# Shaping a nanobody against a Haloarcula PadR family regulator

The starting design was a nanobody set against a PadR family transcriptional regulator from an unclassified Haloarcula, with its three CDR loops and part of its framework touching the target.

Target sequence, possibly a single domain: MPSQRELLLMLFEESEQHKIEGRTRLQKLVFLVQQLWDQSDSEVFNFEPYDYGPFSADILHELDHMEEDGLIEEQVTRLPKGKKYTYTLTDQGEQYLSETSDVSDGEIGSVVQRVISQFDSMPISRLLEYVYNKFPDYTVNSKL

Starting nanobody: EVQLVESGGGLVQAGGSLRLSCVASGITLGGYFLAWYRQPPGNERDWVATIDYRGIKYADSVKGRFTVSRDNAKNTLYLQMNSLEPEDTATYYCWDEAHEIWGQGTLVTVSS

Numbering runs sequentially along each chain, without an antibody scheme. All structures and outcomes here were predicted by computer, and none was checked by experiment.

In CDR1, Y32 lay against target Y50, Y52 and F55 and hydrogen-bonded to target K28, while F33 rested on target R23 and L60. Y53 in CDR2 covered target F55, A57 and L60. In CDR3, E97 formed a salt bridge with target R23, and H99 met target S125 and L128.

Each mutant was built from and compared with the best design so far, called the reference. Substitutions always refer to the nanobody.

## 1. F33Q, Y53L and A98L

Together, F33Q, Y53L and A98L were expected to lower affinity for the target. They removed the rings resting on target R23, F55 and L60 and enlarged the side chain beside target T24. The mutant had no reliable pose, and no single substitution could be blamed.

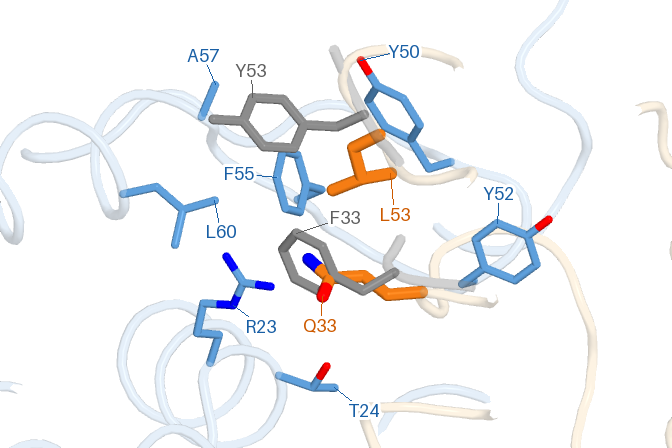
F33Q and Y53L overlaid on the earlier pose near target R23, F55 and L60, with old side chains gray, new ones orange and target residues blue. In every panel, a dashed line is a polar contact in that particular model; some don't hold up in repeat predictions, and the text doesn't count them.

## 2. F33D

In predicted binding, F33D was a step backward from the reference. Phenylalanine had covered target R23 and L60. Aspartate could in principle pair with arginine, but no convincing complex emerged, so this short acid apparently could not replace the ring in this setting.

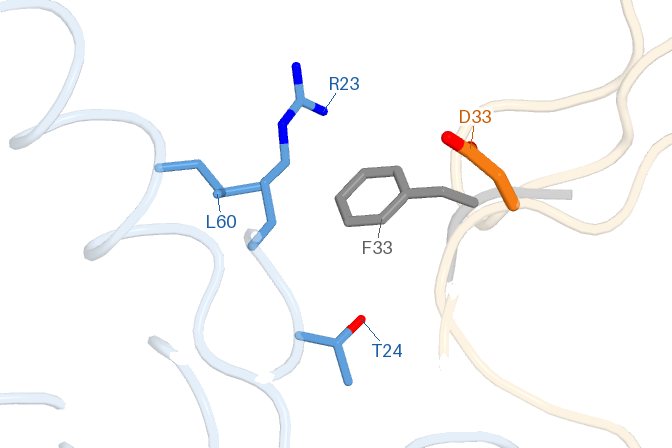
F33D beside target R23, T24 and L60.

## 3. Y32E, F33E and H99F

Engineered into the reference, Y32E, F33E and H99F greatly tightened predicted binding, and this mutant became the reference.

The pose shifted. E32 gave up the tyrosine's contacts around target Y52, and both new glutamates formed salt bridges with target R23, while E97 lost its own. E33 also hydrogen-bonded to target Y85. F99 extended the histidine's packing on target S125 and L128 to Y52 and I124, and framework Y37 gained a hydrogen bond to target K83. Charge pairing and hydrophobic packing plausibly both helped, but their shares could not be separated.

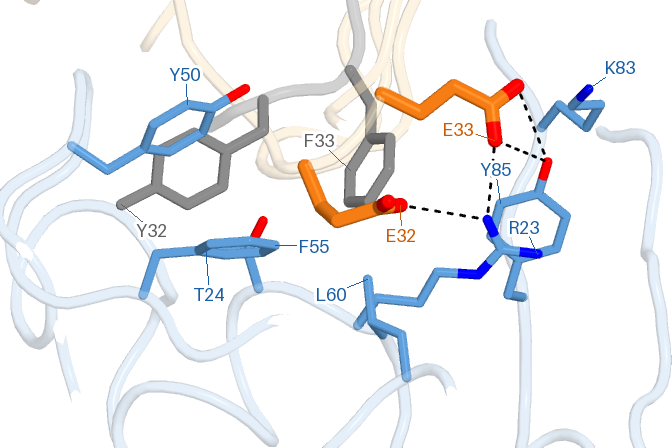
Y32E and F33E near target R23, T24, L60 and Y85.

## 4. E33I, W95Y and F99H

E33I, W95Y and F99H were expected to lower affinity sharply. Isoleucine could not keep the salt bridge to target R23, tyrosine offered a smaller ring to target K83 and Y85, and histidine was more polar against target I124 and L128. Any of these might explain why no dependable pose was found.

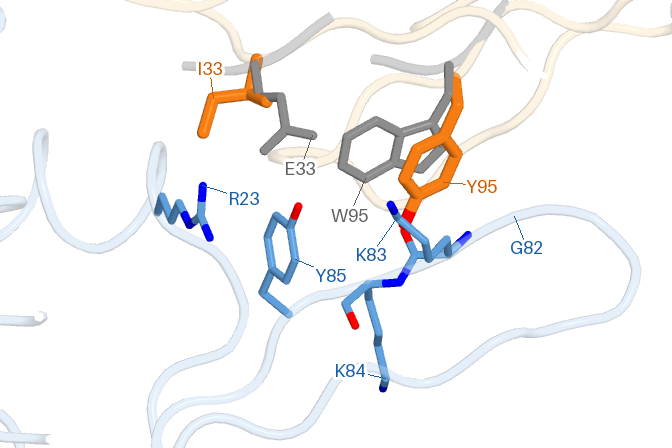
E33I and W95Y overlaid on the earlier pose near target R23, K83 and Y85.

## 5. I27T, E33A and F99V

For modelled binding, I27T with E33A and F99V was a large step backward. I27 had only grazed target S125 and L128, whereas E33 and F99 had supplied a salt bridge and broad packing. The latter substitutions were therefore the likelier causes, though the mutant gave no trustworthy structure to inspect.

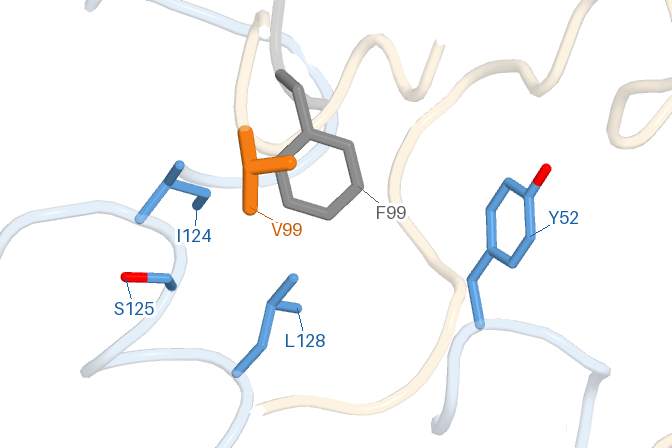
F99V beside target Y52, I124, S125 and L128.

## 6. G31T

Introduced alone, G31T greatly loosened predicted binding. Glycine had made only faint contact with target T24 and Y52, yet with threonine the complex could not be placed reliably. There may have been no room for a branched side chain, or the loop may have needed a backbone shape that favors glycine.

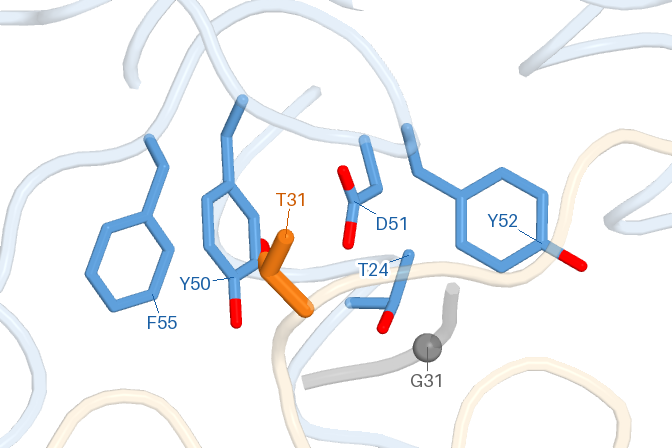
G31T overlaid on the earlier pose near target T24 and Y52.

## 7. E33Y and F99V

The pair E33Y and F99V was expected to reduce affinity severely. Tyrosine lacked the charge that had paired with target R23, and valine had less reach toward target I124 and L128. No credible pose resulted, and the two effects remained entangled.

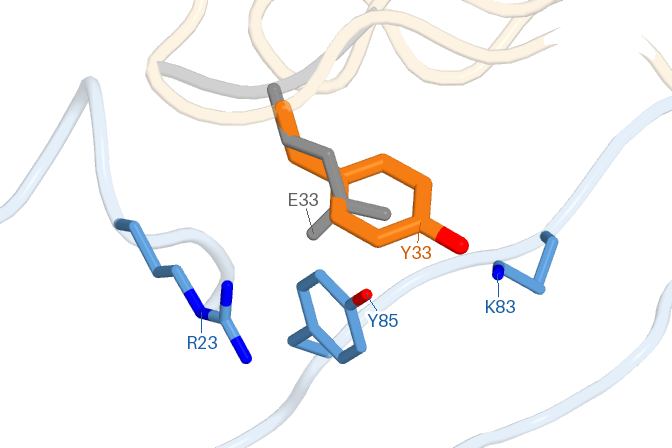
E33Y overlaid on the earlier pose near target R23, K83 and Y85.

## 8. E97L

In terms of predicted binding, E97L was a major setback. Glutamate had hydrogen-bonded to the backbone of target R23 and T24 and to the T24 side chain. Leucine is of similar size but cannot accept those bonds, which probably explains why the mutant lacked a well-defined pose.

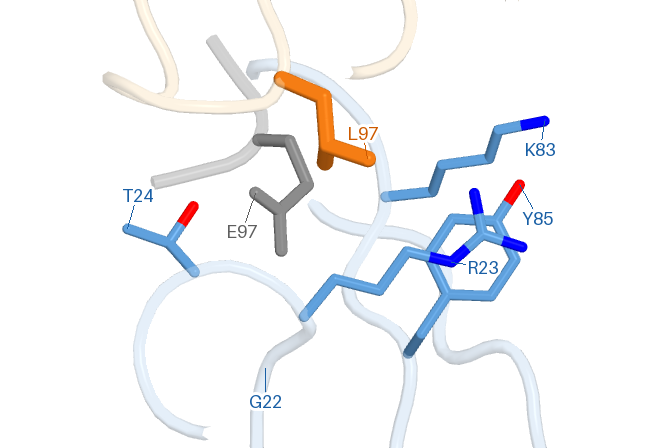
E97L beside target R23, T24 and Y85.

## 9. Y53V

Placed in the reference, Y53V weakened modelled binding considerably. Tyrosine had spread across target F55 and the helical residues A57, L60 and H61, while valine touched only target Y50 and F55. Neighboring R54 picked up target L60, but this seemed a poor replacement for the ring's coverage.

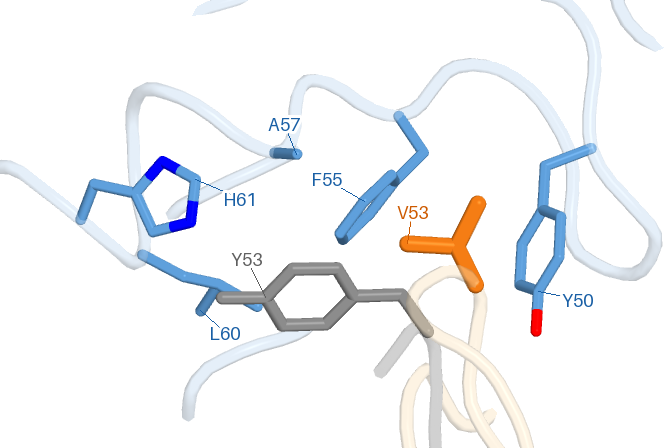
Y53V near target F55, A57, L60 and H61.

## 10. L29M and G30M

L29M and G30M together were expected to raise affinity, and the mutant became the reference. The old residues had hydrogen-bonded to target Y52 through their backbones. Now M29 packed against target D51 and Y52, while M30 only brushed Y52.

E32 moved from target R23 onto Y52, E33 lost its hydrogen bond to target Y85, and framework R70 lost a salt bridge to target D51. A better fit of CDR1 around the target's D51 and Y52 may have outweighed these losses.

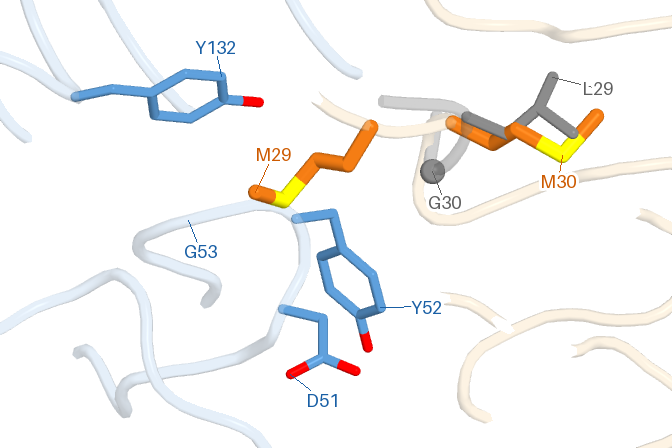
L29M and G30M near target D51, Y52 and Y132.

## 11. M30G

For predicted binding, the reversion M30G was a long step backward. Both residues made only slight contact with target Y52, so direct packing did not explain it. With glycine, however, M29 lost its grip on target D51 and Y52, and E32 swung back to target R23. M30 probably acted through the loop's shape, and L29M alone appeared insufficient for the earlier gain.

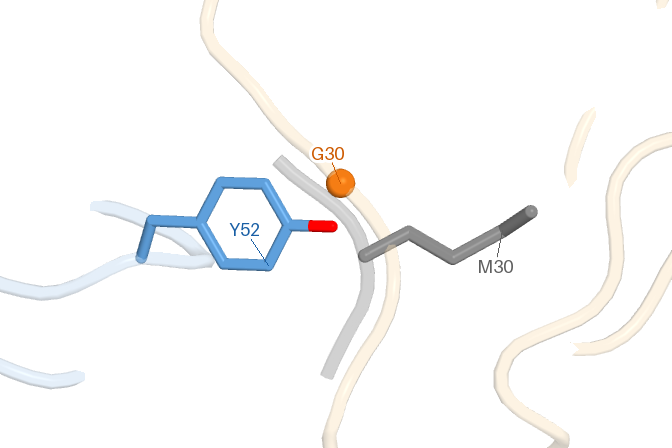
M30G beside target Y52.

## 12. M29H

Built into the reference, M29H tightened predicted binding and was carried forward as the new reference. Methionine had packed on target D51 and Y52. Histidine kept the D51 contact, added a hydrogen bond to its backbone and reached target Y132 and T139, while T28 also settled against Y132. This partly polar site seemed to suit a side chain able both to pack and to donate a hydrogen bond.

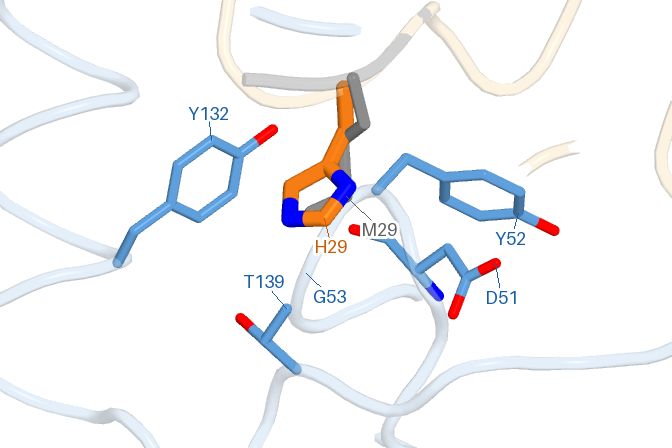
M29H among target D51, Y52, Y132 and T139.

## 13. T28S and F99L

T28S with F99L was expected to lower affinity substantially. S28 stayed on target Y132 and gained hydrogen bonds to target E129, but L99 scarcely reached target I124 and L128, where phenylalanine had packed. Framework Y37 and R45 also lost their bonds to target K83 and R78. Losing the ring was the more plausible cause, though it was not tested alone.

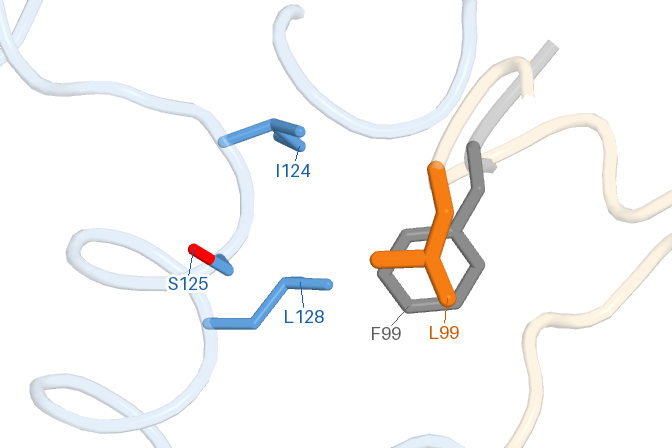
F99L beside target I124, S125 and L128.

## 14. H29F, E32L and E33F

In modelled binding, the combination of H29F, E32L and E33F fell far behind the reference. It removed the hydrogen-bond donor facing target D51, the acid lying on target Y52 and F55, and the salt bridge to target R23. The more hydrophobic loop found no reliable pose, and the cause could not be narrowed further.

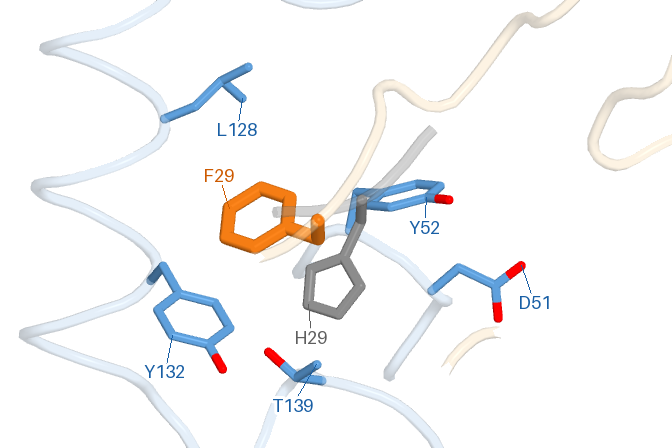
H29F near target D51, Y132 and T139.

## 15. H29Q, E32F and E97D

Added to the reference, H29Q, E32F and E97D loosened predicted binding. Q29 kept the bond to the target D51 backbone but traded target T139 for Y52. F32 extended its packing to target R23 and L60. D97 gained a salt bridge with target R23 but lost the backbone bonds to R23 and T24. Those bonds may have mattered more than the additions, although the contacts gave no clear answer.

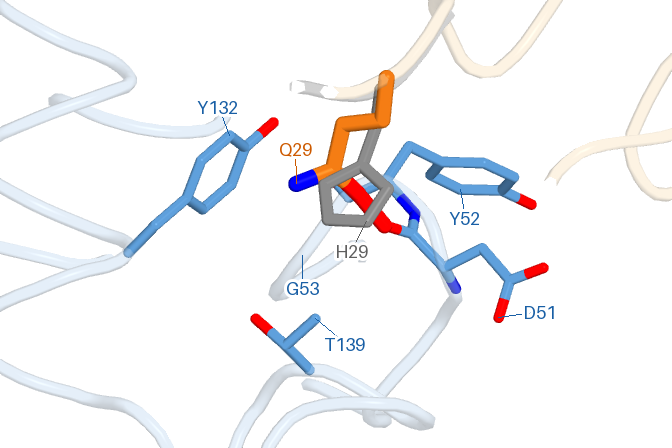
H29Q near target D51, Y52, Y132 and T139.

## 16. H29R

H29R was expected to leave affinity about unchanged, and the reference kept H29. Arginine reproduced the hydrogen bond to the target D51 backbone and the packing on target D51, Y132 and T139, though T28 slipped off Y132. The site thus appeared to tolerate another donor of sufficient reach, with no evident benefit from the positive charge.

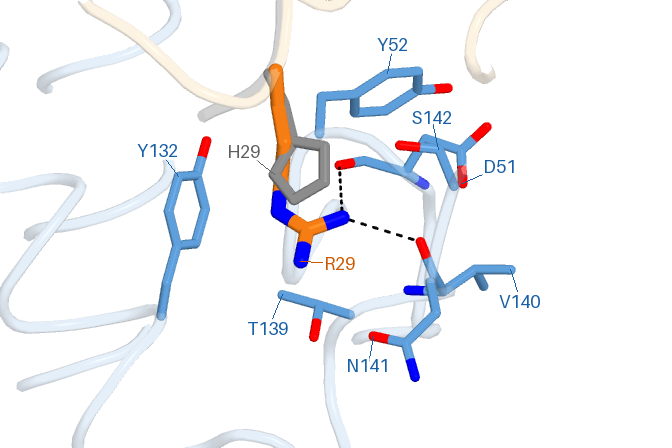
H29R among target D51, Y132 and T139.

## 17. E100D

For computed binding, E100D was a large step down. Despite lying near the like charge of target E21, glutamate had packed on target E21 and K84 and formed a backbone-to-backbone hydrogen bond with target K83.

The shorter aspartate only skimmed that strand. Y37 and R45 lost their bonds to target K83 and R78, and a new salt bridge from E33 to K83 did not compensate. Glutamate's length probably helped seat this edge of the interface.

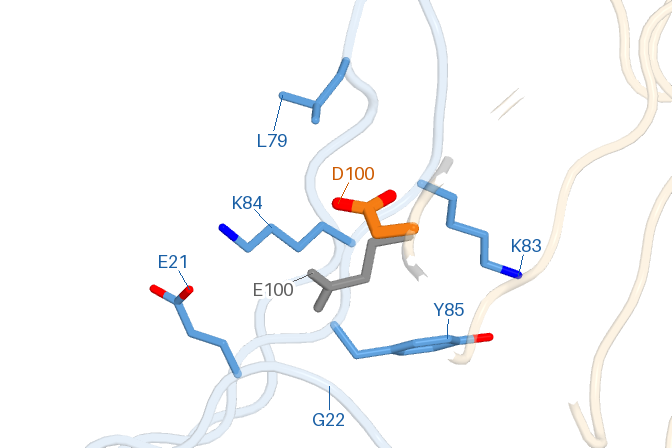
E100D near target E21, L79, K83 and K84.

## 18. E33L

On its own, E33L greatly weakened predicted binding. Leucine could not form the salt bridge with target R23, and no dependable pose remained. This isolated position 33 and suggested that losing its glutamate could also have sufficed to undermine the earlier combinations that replaced it.

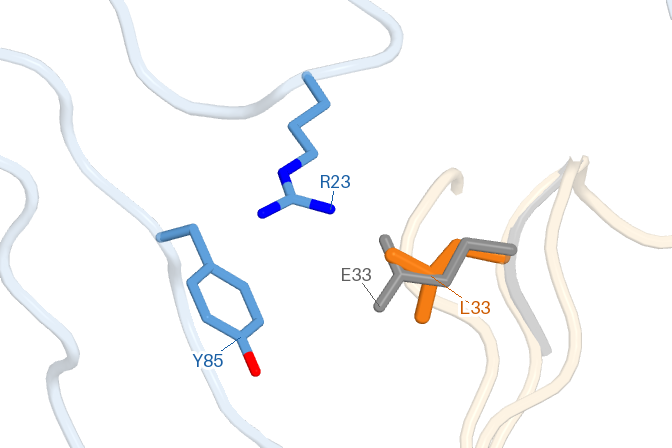
E33L beside target R23 and Y85.

## The best design and the target's preferences

The best design was mutant 12, carrying L29H, G30M, Y32E, F33E and H99F. Its interface was modelled with confidence, and it was predicted to bind far better than the starting nanobody.

Final nanobody: EVQLVESGGGLVQAGGSLRLSCVASGITHMGEELAWYRQPPGNERDWVATIDYRGIKYADSVKGRFTVSRDNAKNTLYLQMNSLEPEDTATYYCWDEAFEIWGQGTLVTVSS

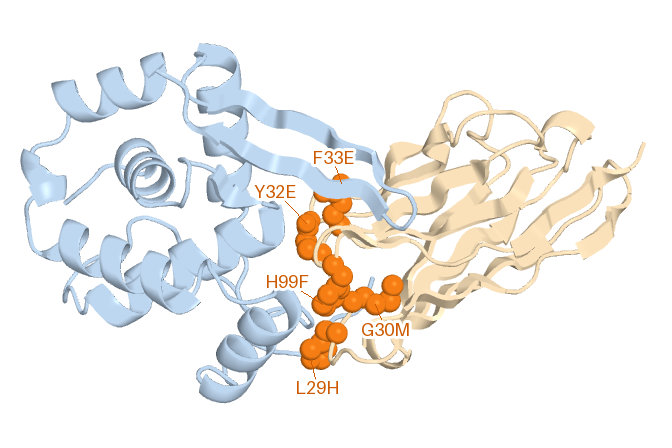
The whole final complex, with the target pale blue, the nanobody pale orange and side chains that differ from the start as orange spheres.

The predictions favored two glutamates around target R23 and T24: E33 for the salt bridge and E97 for hydrogen bonds to the target backbone. They also favored aromatic cover of the target's helices, with Y53 across target A57, L60 and H61 and, less directly established, F99 on target I124 and L128.

In CDR1, they favored histidine or arginine at 29 to meet target D51, Y132 and T139, followed by methionine at 30 and glycine at 31, probably for loop shape. E32 lay on target Y52 and F55, but its contribution was never isolated. Along the target segment from R78 to Y85, the full length of E100 was preferred, with Y37, R45, W95 and W102 supplying further contacts.

The predictions argued against hydrophobic replacements for E33 or E97, smaller side chains at 53, 99 or 100, glycine at 30 and threonine at 31. Even residues that hardly touched the target were not safe to change.